# Mutating a helical minibinder against the methyltransferase RsmD

A tyrosine on a beta strand, offering both an aromatic ring and a hydrogen-bonding hydroxyl, marks this site on RsmD, the 16S rRNA (guanine(966)-N(2))-methyltransferase of Acholeplasmataceae.

The target sequence: MRIITGKHKSRVLKTLKGPNTRPMMDRMKESVFNTIDSYIEGANVLDLFGGSGALSLEAISRGAKHSSISEINYEAYKVILENVQTLKEENNVTIYKMSYQKLLQVIKENEFKFDLVFVDPPYKLEVANLIIEELIKSGNLNDEAIIVSHYYKGTYPVLTQENLEVLKHNVMGTSEYIIYKYINQ

The starting 64-residue minibinder: NLAKQLRHLIALLVELIEEYQNASPSEKPEYREEIQDLMADIREAARELREESGGGGGSFFFIQ

Backbone model:
């Protein structure tokens, strides 16, 4: 897996193999990042299901300010750490070896706010829409924050509520993504 | 429910194989990768369903 654009363009990231490590396809990652491009510079990023750190590190490469990553699996955590060290981005990435639930609690208790959120849970955790709703309720999103949700086709309904605008909704093969913009009112 | 999730993944695999069979030669490598990834998730879901029904006495590991 490689960084597509930015200061780390073409750098190859280490990945894990096996179940529950399915990455976003390269053509889908290109589509997502083309859509959100104007929102990345200076962004404070949240990545709740870190995997290899690919989404966070693409955002950092394109000018995001910082990424907070949760990953509970020790081997995945080590892969993220190696990728961050290889790119020399230690000062711009915080890796929390903990569950997404624990990081959400930390975020709420410390009143952290985010501009860009990646929600890419494994297929068996059907929690993406619940996470999005919790982030809104707890006040952890800056105005015009972008939320990228990626999942197997048909897993979630589109959230339809006044404070979320759908920027893009796309299906590519068995994968589906939706990009929301949060409107603080 | 693991059984519902497994049925969903299998339905997606059937659809993906049909798309692969109709794909151009230049598209087929990406379809093969997607099929491989989906099959890994199907195998894991099937394994977990067997352990749920079998009561094998081991610990479950969830990766994520």
């Amino acid at each position: 897996m490689r960084i597509i654009t930015g200061k780390h363009k073409s750098r190859v990231l280490k990945t894990l193999k096996g179940p529950n490590t399915r990455p976003m396809m390269d053509r889908m990652k290109e589509s997502v990042f083309n859509t959100i491009d104007s929102y990345i510079e200076g962004a404070n990023v949240l990545d709740l299901f870190g995997g290899s750190g690919a989404l966070s590190l693409e955002a950092i490469s394109r000018g995001a300010k910082h990424s907070s990553i949760s990953e509970i699996n020790y081997e995945a955590y080590k892969v993220i750490l190696e990728n961050v060290q290889t790119l020399k981005e230690e000062n711009n990435v915080t890796i929390y070896k903990m569950s997404y639930q624990k990081l959400l609690q930390v975020i709420k208790e410390n009143e952290f706010k985010f501009d860009l959120v990646f929600v890419d849970p494994p297929y068996k955790l059907e929690v993406a829409n619940l996470i999005i709703e919790e982030l809104i309720k707890s006040g952890n999103l800056n105005d015009e924050a972008i939320i990228v949700s990626h999942y197997y086709k048909g897993t979630y309904p589109v959230l339809t509520q006044e404070n979320l605008e759908v920027l893009k909704h796309n299906v590519m093969g068995t994968s589906e993504y939706i990009i929301y913009k949060y409107i603080n009112q | 429910n693991l059984a519902k999730q497994l049925r969903h993944l299998i339905a997606l695999l059937v659809e993906l194989i049909e798309e692969y069979q109709n794909a151009s030669p230049s598209e087929k490598p990406e379809y093969r990768e997607e099929i491989q990834d989906l099959m890994a998730d199907i195998r894991e879901a099937a394994r977990e369903l067997r352990e749920e029904s079998g009561g094998g006495g081991g610990s479950f590991f969830f990766i994520q």

That tyrosine is the target's Tyr152, and both binder helices reach it. No assay is involved here: the structures and outcomes are all computed. Each candidate is made from the baseline, the best design so far, and compared with it.

## L16N, E34L and L38W

Binder Leu16, in helix 1, touches target Thr174. In helix 2, Glu34 hydrogen-bonds to that threonine and meets target Met25, while Leu38 rests against target Tyr152. What do L16N, E34L and L38W do together?

Prediction: The candidate is much less likely to bind, by the model, which cannot place it reliably. Lost hydrogen bonds or crowding by tryptophan could be responsible.

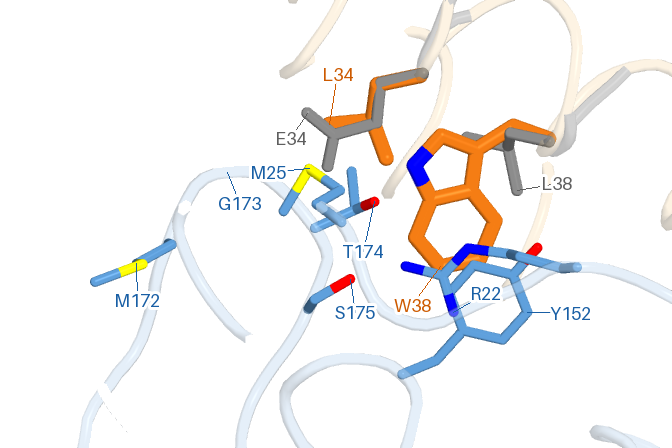
E34L and L38W overlaid on the baseline pose near target Met25, Tyr152 and Thr174, with old side chains gray, new ones orange and target residues blue. These views use one predicted model apiece and draw its polar contacts as dashes; a bond that most other predictions lack is treated as absent in the text.

## I63Q

Ile63, in the binder's terminal loop, has no lasting contact with the target. Does the polar replacement I63Q matter?

Prediction: Predicted affinity is about the same, so the baseline stays. Glutamine finds no regular partner either.

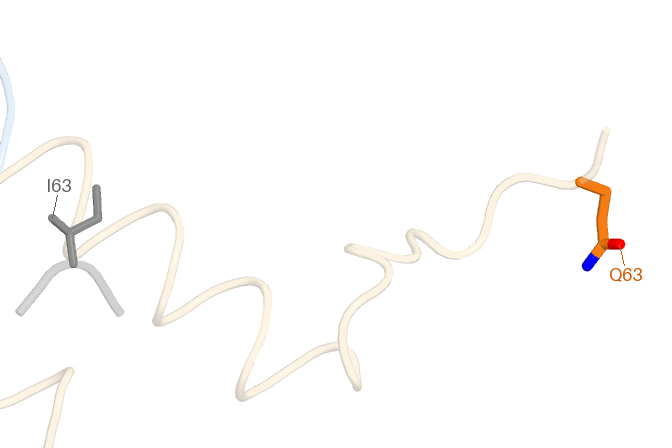
I63Q, with the old binder overlaid on the new pose and no target residue close enough to draw.

## H8D, L12Y and Q64Y

In binder helix 1, His8 hydrogen-bonds to the backbone of target Lys153, and Leu12 nestles among target Tyr152, Lys153 and Thr174. The binder's last residue, Gln64, has no stable target contact. How do H8D, L12Y and Q64Y fare?

Prediction: Predicted affinity is much lower, and no dependable complex emerges. The helix 1 mutations, which add charge and bulk at the interface, are the likelier causes.

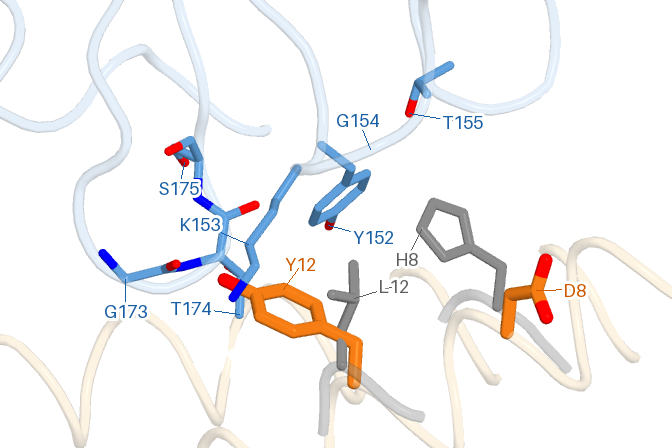
L12Y and H8D overlaid on the baseline pose near target Tyr152, Lys153 and Thr174.

## L38D

What if L38D alone puts a carboxylate where binder Leu38 meets target Tyr152?

Prediction: The model finds binding much less likely and settles on no clear arrangement. Aspartate probably pays to shed water beside the ring while offering little nonpolar surface.

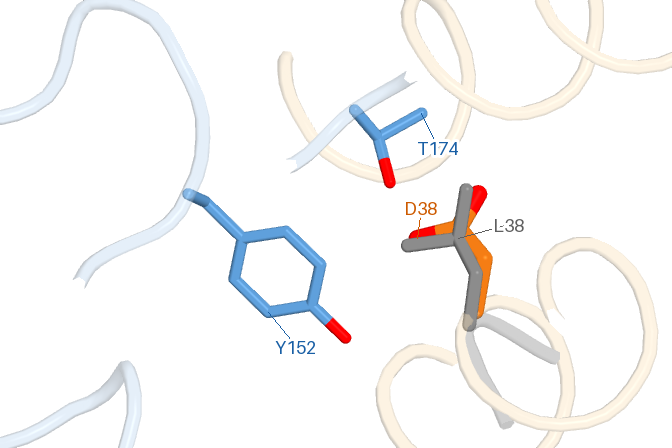
L38D overlaid on the baseline pose beside target Tyr152 and Thr174.

## F61I

Phe61, late in binder helix 2, makes no consistent target contact. What comes of removing its ring with F61I?

Prediction: Binding looks about as likely as before, and the mutation is not kept. Isoleucine also stays out of the interface.

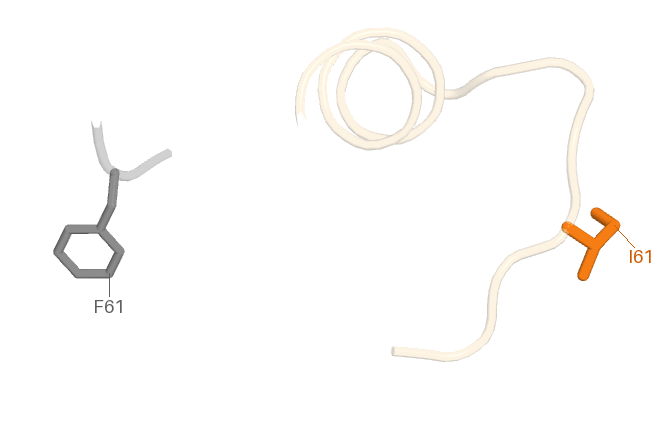
F61I, with the old binder overlaid on the new pose and no target residue within drawing range.

## E19Q, F61T and F62L

Glu19 in binder helix 1 only grazes target Gly173, while the binder's Phe61 and Phe62 lie outside the interface. What follows from E19Q, F61T and F62L?

Prediction: Predicted affinity is higher, and all three enter the baseline. Gln19 settles against target Gly173, while the other two remain unengaged. That points toward position 19, though this candidate cannot separate the mutations.

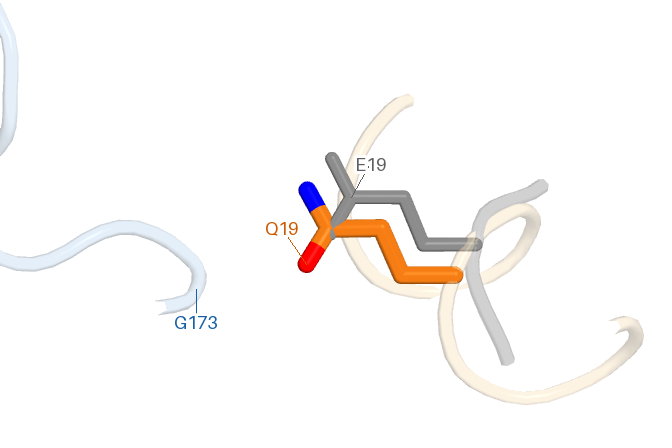
E19Q beside target Gly173.

## D37F

Asp37 in binder helix 2 lies against target Arg22. What happens when D37F trades its charge for an aromatic ring?

Prediction: This candidate is more likely to bind, by the model, and becomes the baseline. Phe37 keeps the contact with target Arg22 and adds its neighbors Thr21, Pro23 and Met25. The broad ring probably covers nonpolar parts of this loop that aspartate cannot reach.

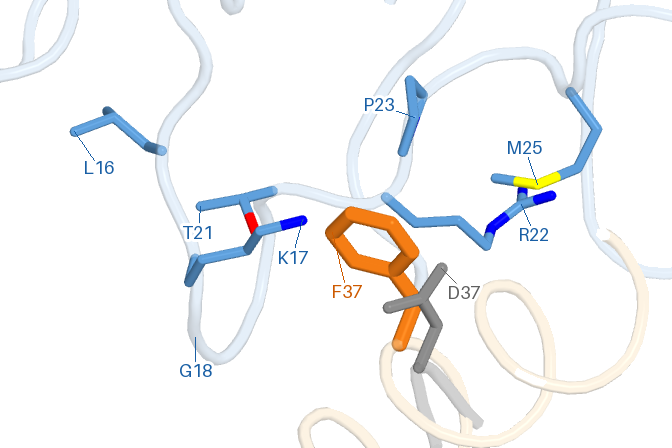
D37F near target Thr21, Arg22, Pro23 and Met25.

## L38D beside Phe37

Binder Leu38 still touches target Tyr152, but now has a phenylalanine next door. How does L38D play out here?

Prediction: Predicted affinity is lower. Asp38 hardly reaches the tyrosine, and binder Glu34 loses its hydrogen bonds to target Thr174. Leucine seems both to cover the ring and to steady nearby polar contacts.

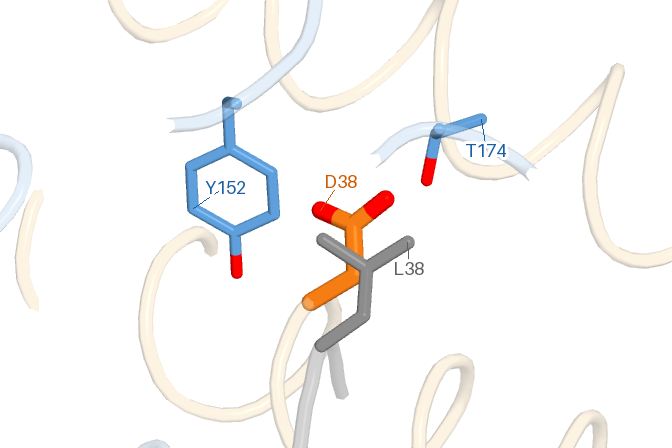
L38D beside target Tyr152 and Thr174.

## H8Y, E30Q and Y31W

Binder His8 bonds to the backbone of target Lys153. In helix 2, Glu30 touches target Met25 and Asp26 and forms a salt bridge with target Arg27, which binder Tyr31 also contacts. What is the effect of H8Y, E30Q and Y31W?

Prediction: Binding becomes far less likely in the model, with no trustworthy placement. Glutamine cannot keep the salt bridge and the larger rings may fit poorly, but the blame cannot be divided.

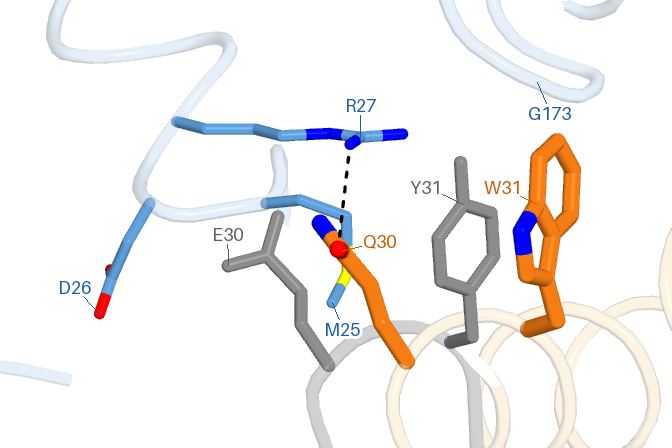
E30Q and Y31W near target Met25, Asp26 and Arg27.

## F37H

Binder Phe37 covers target Thr21, Arg22, Pro23 and Met25. How does the smaller, polar ring of F37H compare?

Prediction: Histidine gives lower predicted affinity. It hydrogen-bonds to the backbone of target Thr21 but loses Met25, and binder Asp41 loses its bond to target Asn20. Nonpolar coverage appears to be worth more here than the new bond.

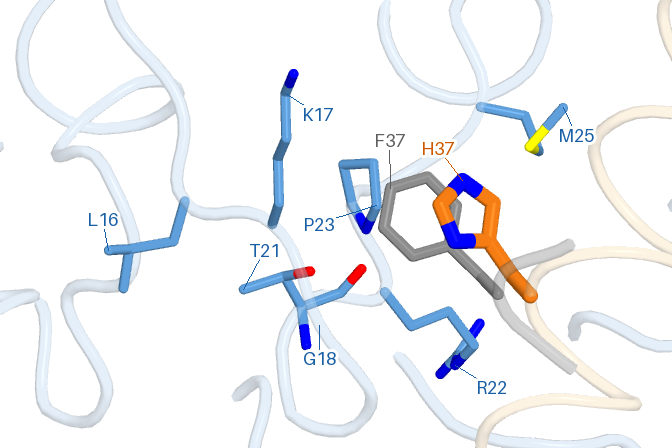
F37H near target Thr21, Arg22, Pro23 and Met25.

## Q19E

Binder Gln19 sits against target Gly173. What if Q19E restores the original glutamate while the binder keeps Thr61 and Leu62?

Prediction: Predicted affinity is much lower, and the glycine contact fades. This supports E19Q as the source of the earlier gain. A negative charge may be costly so close to the target's backbone.

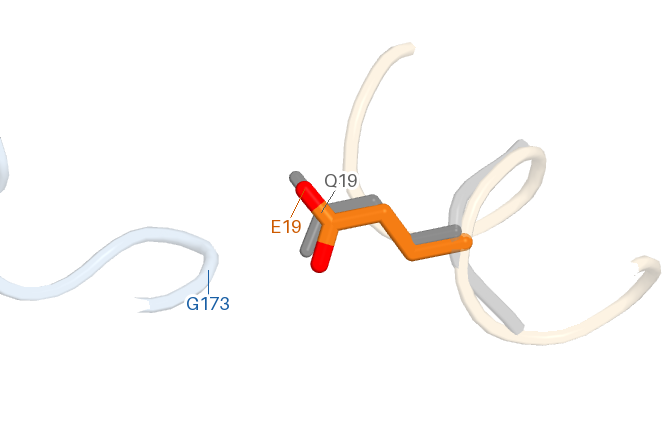
Q19E beside target Gly173.

## A45L

Ala45 in binder helix 2 touches target Tyr123 and makes a backbone hydrogen bond to it. What does the extra bulk of A45L do?

Prediction: The model rates binding more likely, and Leu45 joins the baseline. It lies against Tyr123 without that hydrogen bond. Binder Gln5 and His8 now reach the tyrosine too, while Asp41 leaves it. Fuller nonpolar coverage of the ring plausibly explains the gain.

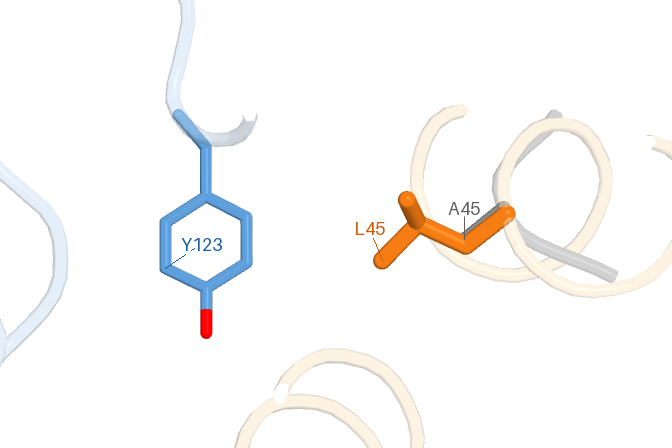
A45L beside target Tyr123.

## L9A, L16H and E34D

In binder helix 1, Leu9 spans target Tyr123 and Tyr152, and Leu16 meets target Thr174. Binder Glu34 engages target Met25, Arg27 and Thr174. Where do L9A, L16H and E34D lead?

Prediction: The candidate is far less likely to bind, by the model, and its position is uncertain. The shortened side chains may fall short of their partners, though histidine could also contribute.

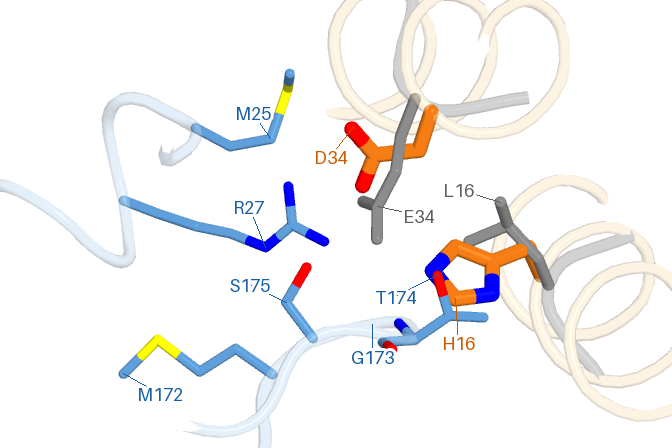
E34D and L16H overlaid on the baseline pose near target Met25, Arg27 and Thr174.

## E33D, L38Y and L45R

Along binder helix 2, Glu33 skims target Met25, Leu38 meets target Tyr152 and Leu45 meets target Tyr123. How does the interface respond to E33D, L38Y and L45R?

Prediction: Predicted affinity falls sharply, leaving no reliable complex to inspect. Replacing both tyrosine-facing leucines with larger, more polar residues is a plausible cause.

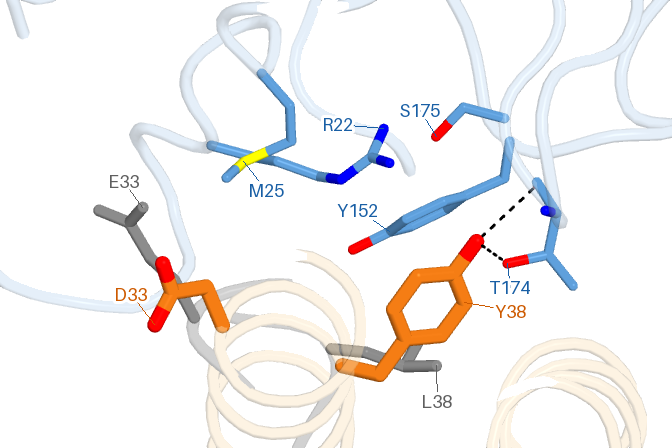
L38Y and E33D near target Met25, Tyr152 and Thr174.

## L9H

Binder Leu9 touches both target tyrosines, Tyr123 and Tyr152. What does L9H change?

Prediction: By the model, binding is much less likely. His9 still touches both rings, but nearby hydrogen bonds rearrange, and binder His8 loses its bond to target Tyr123. A polar ring probably suits this sheltered spot poorly.

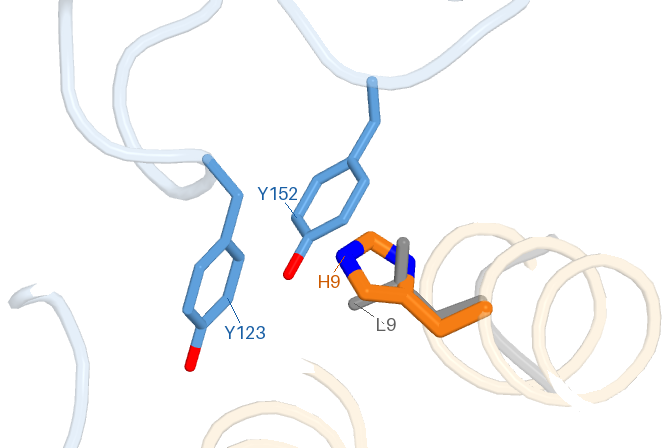
L9H beside target Tyr123 and Tyr152.

## Q19L

Binder Gln19 contacts target Gly173 with a neutral, polar side chain. What if Q19L makes it nonpolar?

Prediction: Predicted affinity is essentially unchanged, and Gln19 stays. Leucine makes the same contact, suggesting that being uncharged matters more than having an amide.

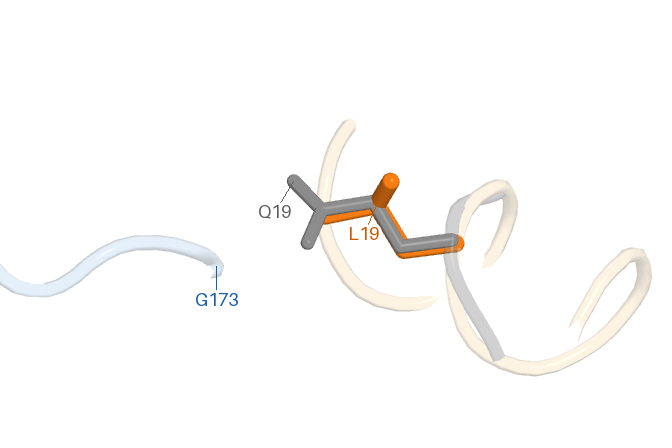
Q19L beside target Gly173.

## H8M

Binder His8 now hydrogen-bonds to both Tyr123 and the Lys153 backbone on the target. How does the flexible side chain of H8M do?

Prediction: Methionine leaves predicted affinity much lower. It makes neither bond and only brushes target Tyr152, Lys153 and Thr155. Histidine's polar ring seems to tie two parts of the site together.

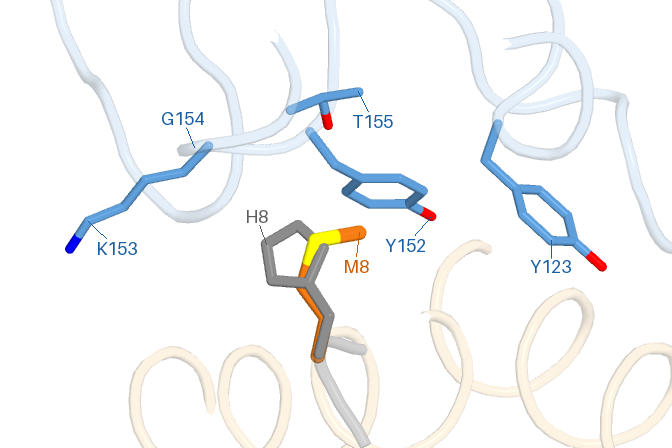
H8M near target Tyr123, Tyr152, Lys153 and Thr155.

## The resulting design

The best design is the A45L candidate, which also carries E19Q, D37F, F61T and F62L. Its predicted affinity is much higher than the starting design's, and its interface is modelled with confidence.

Its sequence: NLAKQLRHLIALLVELIEQYQNASPSEKPEYREEIQFLMADIRELARELREESGGGGGSFTLIQ

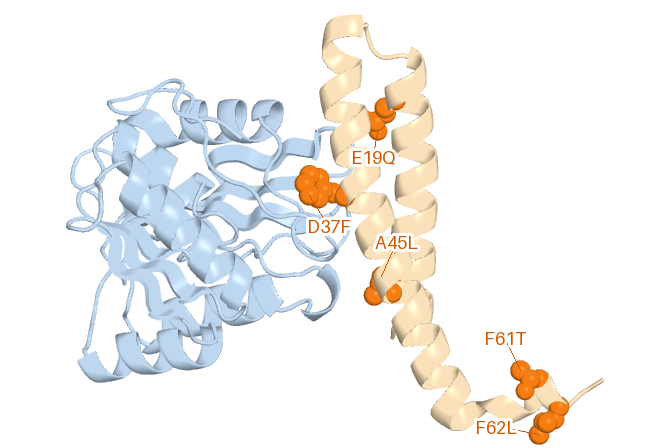
The whole final complex, with the target pale blue, the binder pale orange and side chains that differ from the start as orange spheres.

## What RsmD wants from a binder

The predictions favor nonpolar side chains around target Tyr123 and Tyr152, supplied by binder Leu9, Leu38 and Leu45. They also favor phenylalanine at binder position 37 against the target's Thr21 to Pro23 loop, a hydrogen-bonding histidine at 8, and an uncharged glutamine or leucine at 19, beside target Gly173.

Binder Leu12 and Leu16 add contact with target Thr174. Among the binder's acidic residues, Glu15 pairs with target Lys153, Glu30 and Glu34 with target Arg27, and Glu48 with target Lys124, while Asp41 hydrogen-bonds to target Tyr152. None of these is mutated alone, so their individual worth is uncertain.

Single mutations at binder positions 61 and 63 make little predicted difference. What the predictions disfavor is negative charge at 19, 37 or 38, polar histidine at 9 or 37, and giving up the hydrogen bonds at 8.